# Nanobody swaps against Agaricomycotina peptidyl-tRNA hydrolase

Target, peptidyl-tRNA hydrolase: MASGPATNLVPKDNKSTGISDSESQVPRTDAPPKKESPLVMQIVVRRDLLEDSEERSKGWGVGPLMAQVAHAATAVIHETRGDPNTQAYLADLKGMHKLVHQVPNGTALVRLSEVLTTAGVLHHLWVEQPENVPTCLALAPNRRDNKIKKALKKADADKLWQG

Starting nanobody, numbered sequentially: QVQLVESGGGSVQAGGSLRLSCAASGSTLKNYWVGWYRQAPGKQRELVAAIISNGDADYADFVKGRFTISRDNAKNTVYLQMNSLKPEDTAVYYCKAIDLRKVTSYGLATYWGQGTQVTVSS

All structures and binding effects were computed, and none was tested by experiment.

## Step 1: D56T/Y106F

Binder D56 in CDR2 formed a salt bridge with target R46 near the like-charged D48, while Y106 in CDR3 touched target L122 and hydrogen-bonded to the E79 backbone. Predicted binding was weaker, so the starting sequence remained the working design. The variant could not be placed reliably, leaving the cause unclear.

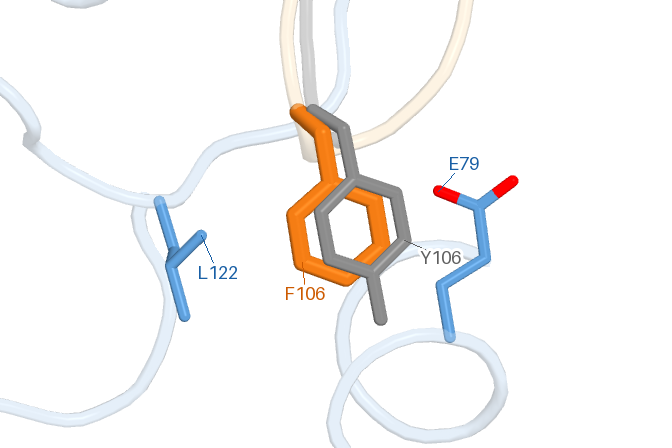
Y106F is shown with the old side chain gray, the new one orange, and target E79 and L122 blue. Only one of the repeated predictions is pictured each time, with dashes for its possible hydrogen bonds; the discussion ignores those that don't recur across predictions.

## Step 2: I52F/T104S/S105A

Binder I52 in CDR2 grazed target T107 and P134. In CDR3, T104 brushed target E79, H123 and H124, and S105 hydrogen-bonded to target E79 and H123. The trio came out far ahead in the prediction and became the working design.

F52 settled against target G106, V133 and P134, a nonpolar patch that plausibly suited its larger ring. S104 stayed peripheral, and A105 held target E79 and H123 through backbone hydrogen bonds. Binder D56 gained a salt bridge to target R56 and D58 a hydrogen bond to target T107, while Y37 lost its bond to target E114. No single swap could be credited.

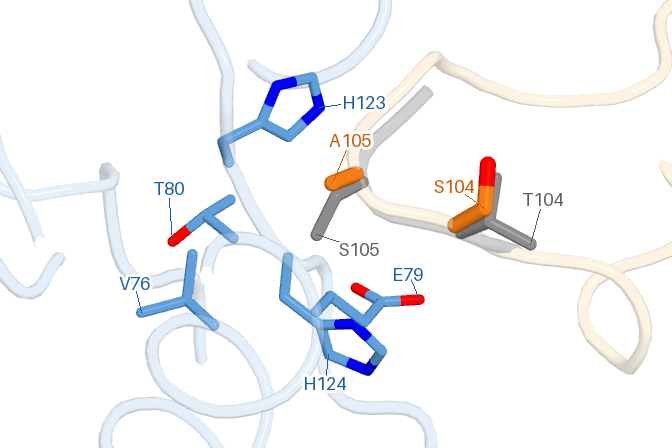
S105A and T104S appear beside target E79, H123 and H124.

## Step 3: R101L

Binder R101 in CDR3 lightly touched target Q129 and N132. With leucine, predicted binding was about the same, and the swap was dropped. L101 met target P134 in a different pose, so the added nonpolar contact may have been offset elsewhere.

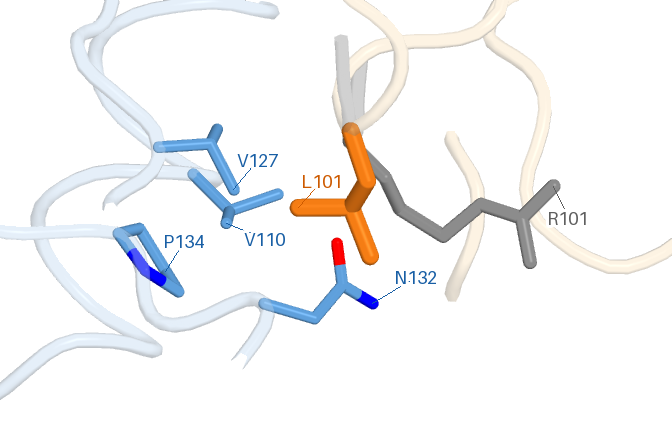
R101L appears near target N132 and P134, with the old binder overlaid on the new pose.

## Step 4: T110I

Binder T110 in CDR3 just reached target E114. The variant came out roughly level in the prediction and was set aside. Isoleucine lay more closely against E114, but a hydrocarbon probably gained little beside a charged residue.

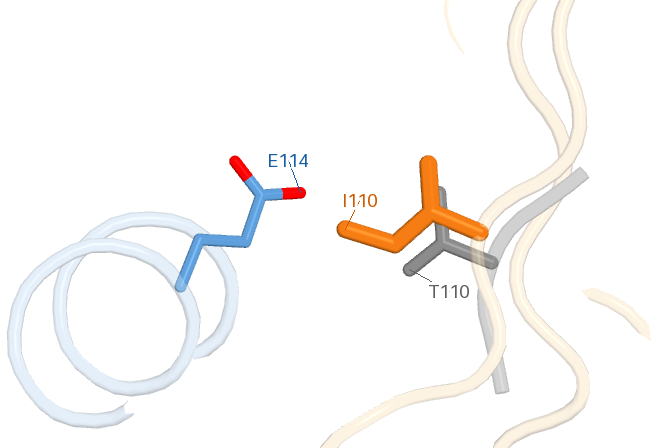
T110I is shown with target E114.

## Step 5: F52S/S104F/Y106W

Binder F52 covered target G106, V133 and P134, S104 skimmed target E79 and H123, and Y106 leaned on target L122. Predicted binding weakened, and none of the swaps was kept.

The pose shifted: S52 had no stable contact, F104 remained peripheral, W106 met target L9, and binder S53 gained a hydrogen bond to the target N132 backbone. Losing the ring at 52 was a plausible cause, though not tested alone.

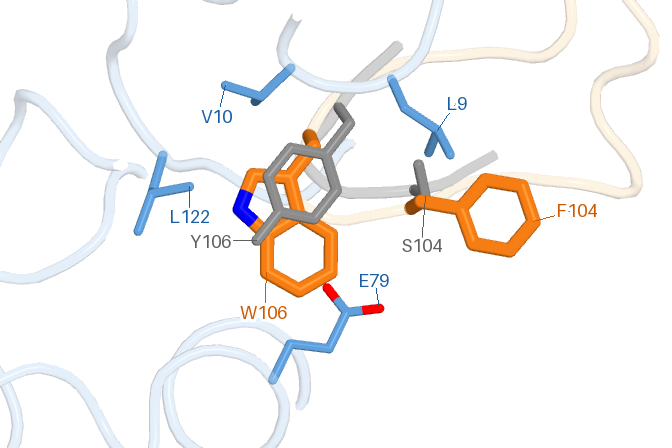
Y106W and S104F are drawn with target L9, E79 and L122.

## Step 6: L100R

Binder L100 in CDR3 rested on target V127 and P134. Arginine fell far behind in the prediction, so leucine stayed. In a different pose, R100 lay along target V110, S113 and E114, hydrogen-bonding to T117 and the S113 backbone. Its charge probably suited the original hydrophobic site poorly, and the new bonds apparently did not compensate.

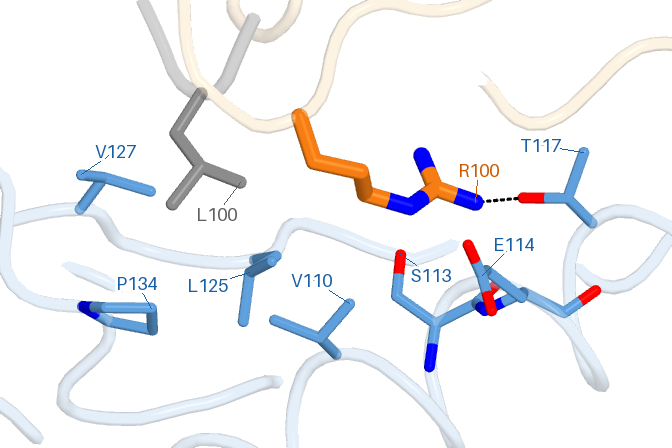
L100R is shown among target S113, T117, V127 and P134.

## Step 7: V103K

Binder V103 in CDR3 made glancing contact with target E79, H124, L125 and V127. Predicted binding hardly changed, and valine was retained. Lysine stretched along the last three, perhaps using its hydrocarbon stem while leaving its charge in solvent.

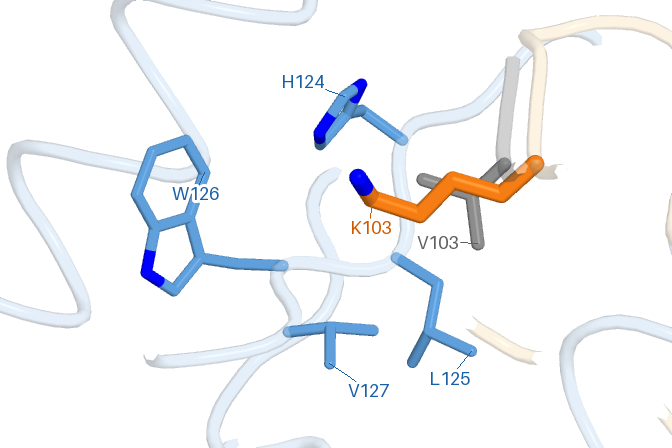
V103K appears beside target H124, L125 and V127.

## Step 8: D58N/I98R

Binder D58 in CDR2 contacted target N105 and hydrogen-bonded to both the backbone and side chain of T107. Binder I98 in CDR3 grazed target V110 and E114. Predicted binding was much weaker, and the pair was discarded. No dependable pose emerged, so contacts could not show whether neutralizing 58, adding a bulky charge at 98, or both were responsible.

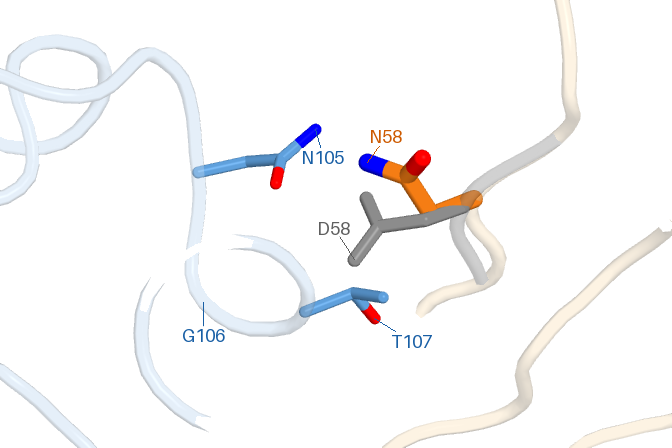
D58N is overlaid on the earlier pose near target N105, G106 and T107.

## Step 9: L108T

Binder L108 in CDR3 sat against target S113 and L125. Threonine came out ahead in the prediction and entered the working design. T108 made no lasting contact, and binder D56 lost its salt bridge to target R56, so the contacts did not explain the gain.

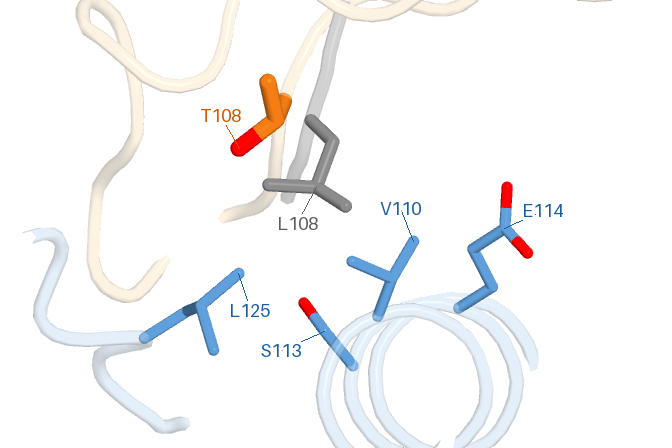
L108T is drawn with target S113 and L125.

## Step 10: V103Q/A105F

Binder V103 rested on target L125, and binder A105 on target H123. The pair came out behind in the prediction and was dropped. Q103 hydrogen-bonded to target S113, F105 met target L122, and binder L100 traded target V127 for V110. The bulky ring may have displaced the loop, although glutamine could also have contributed.

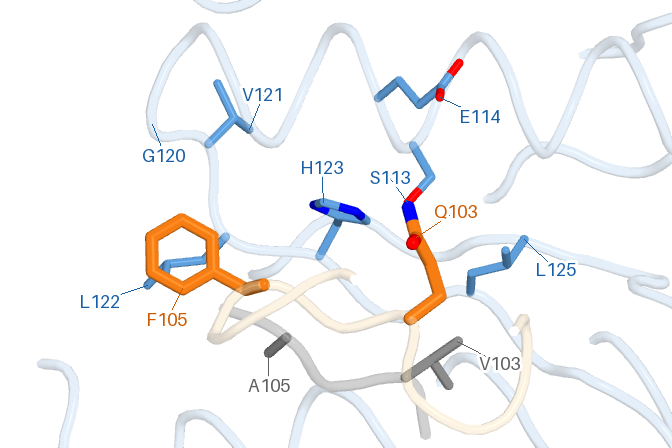
A105F and V103Q appear among target S113, L122, H123 and L125.

## Step 11: G107A

Binder G107 in CDR3 only brushed target T117. Adding a methyl group made predicted binding far weaker, so glycine stayed. A107 found no steady partner, and binder V103 lost its contact with target L125. The loop probably needed a backbone shape that glycine adopts more easily.

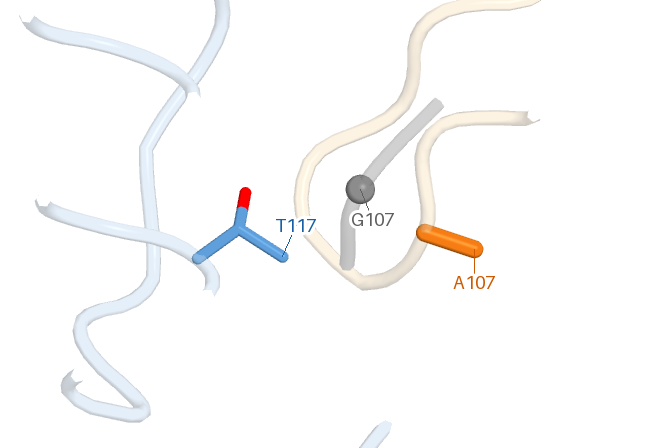
G107A is shown near target T117.

## Step 12: A50D/N54G/R101K

All three binder residues made only light contact: A50 in CDR2 with target T107, N54 in CDR2 with target E131 and V133, and R101 with target Q129 and N132. The combination finished far behind in the prediction and was discarded.

D50 pressed against target T107 and hydrogen-bonded to it, G54 had no stable contact, and K101 stayed marginal. Binder D58 lost its bond to the target T107 backbone and exchanged packing against N105 for a hydrogen bond. Binder F52 moved from target V133 to V110, and I98 gained contact with target E114. Partly burying an acid near D58 might have been costly, but the swaps were not separated.

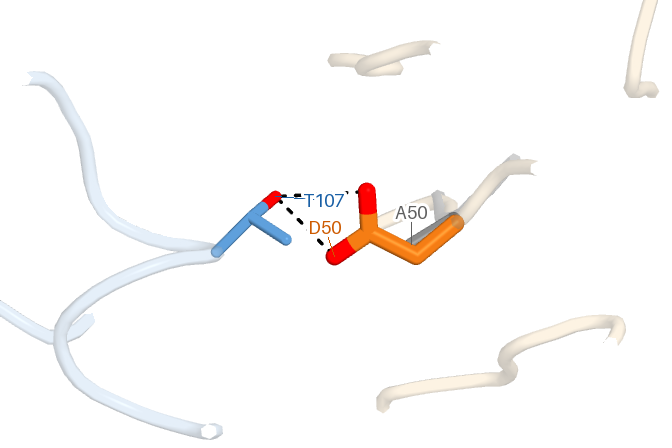
A50D appears beside target T107.

## Step 13: T110I

Binder T110 still grazed target E114, now in a working design carrying L108T. This time predicted binding was weaker, and the swap was left out. Isoleucine lay against E114 just as in step 4, so that contact did not explain the difference; the altered loop may have mattered.

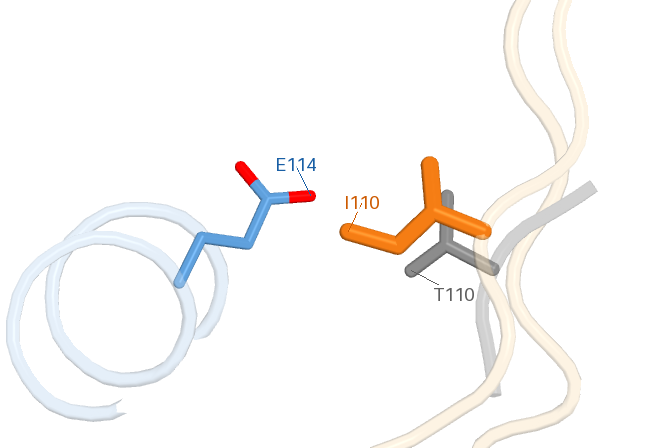
T110I is drawn next to target E114.

## Step 14: K96E

Binder K96, at the base of CDR3, formed a salt bridge with target E114. Reversing the charge gave stronger predicted binding, and K96E joined the working design.

E96 now sat near a like charge, normally a penalty. However, binder framework residue L47 gained contact with target T107, binder F52 with target V110, and binder I98 with target E114. Closer packing elsewhere may have outweighed the repulsion.

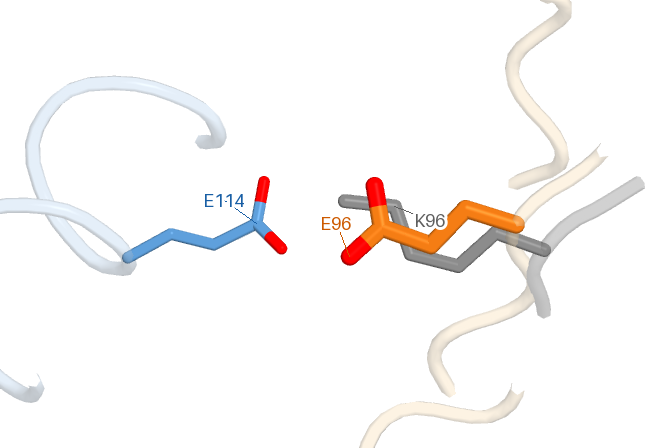
K96E is shown with target E114.

## Step 15: V103T

Binder V103 leaned on target L125. Threonine left predicted binding essentially unchanged and was not adopted. It kept that contact and added a hydrogen bond to the L125 backbone, which perhaps only repaid the cost of taking its hydroxyl out of water.

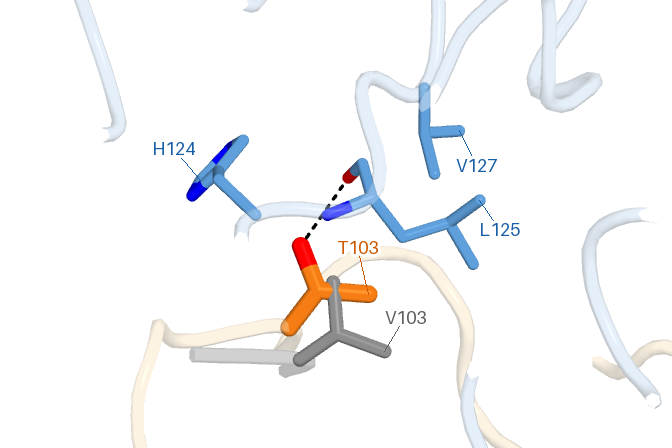
V103T appears alongside target H124, L125 and V127.

## Step 16: N31Y/T110G

Binder N31 in CDR1 hydrogen-bonded through its backbone to target N132, and T110 skimmed target E114. The pair came out ahead in the prediction and was carried forward.

Y31 and G110 kept those same contacts. Binder T108, however, now rested against target S113 and hydrogen-bonded to it, while its backbone bonded to target T117. Glycine may have let CDR3 settle closer, but neither swap was tested alone.

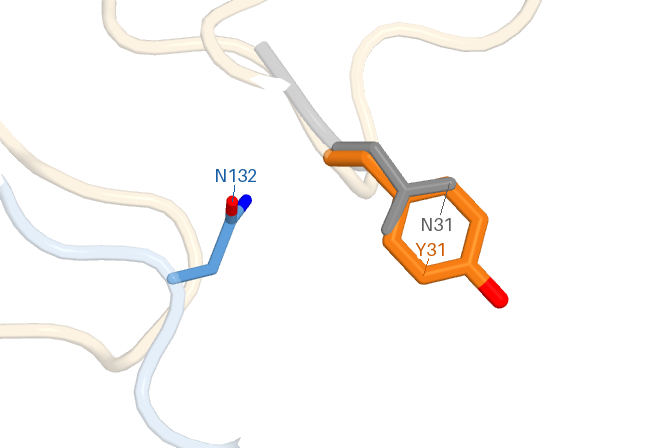
N31Y is shown beside target N132.

## The resulting design

The best design overall carried N31Y/I52F/K96E/T104S/S105A/L108T/T110G. Its predicted binding was far stronger than that of the starting nanobody, and its interface was modelled with confidence.

Final sequence: QVQLVESGGGSVQAGGSLRLSCAASGSTLKYYWVGWYRQAPGKQRELVAAIFSNGDADYADFVKGRFTISRDNAKNTVYLQMNSLKPEDTAVYYCEAIDLRKVSAYGTAGYWGQGTQVTVSS

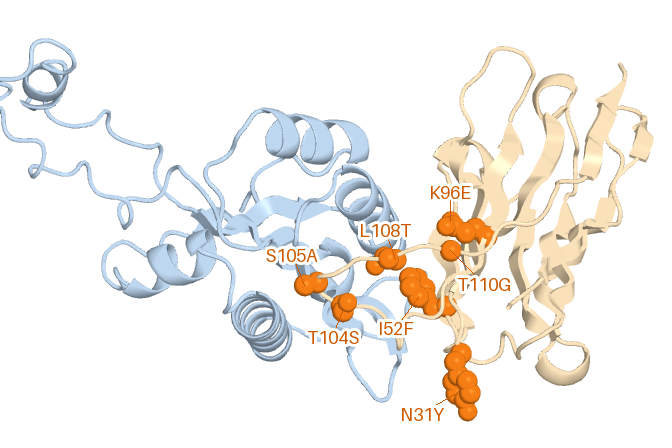
The final complex shows the target in pale blue and the binder in pale orange, with side chains changed from the start as orange spheres.

## What this target wants from a binder

The predictions favored hydrophobic side chains on the target's nonpolar surface: phenylalanine at binder 52 over target G106, V110, V133 and P134, and leucine at binder 100 against target V110 and V127. Binder W33, L47 and a small A50 surrounded target T107. The acidic binder residues D56 and D58 paired with target R56, and D58 also hydrogen-bonded to T107.

In CDR3, the favored design had small residues: alanine at 105 beside target E79, glycine at 107 and 110, and threonine at 108 facing target S113 and T117. Binder 103 tolerated valine, lysine or threonine against target L125, and glutamate was preferred to lysine at 96. Support for binder Y31, A50, F52, D56, D58, A105 and G110 came only from combined swaps and modelled contacts.

The predictions argued most clearly against arginine at binder 100 and alanine at 107, and found no benefit in isoleucine at 110. Less certainly, they disfavored an acid at 50, serine at 52, a bulky ring at 105, and the pairs D56T/Y106F and D58N/I98R. A single hydrogen bond or salt bridge was a poor guide to predicted binding, which seemed to depend more on the fit of whole loops.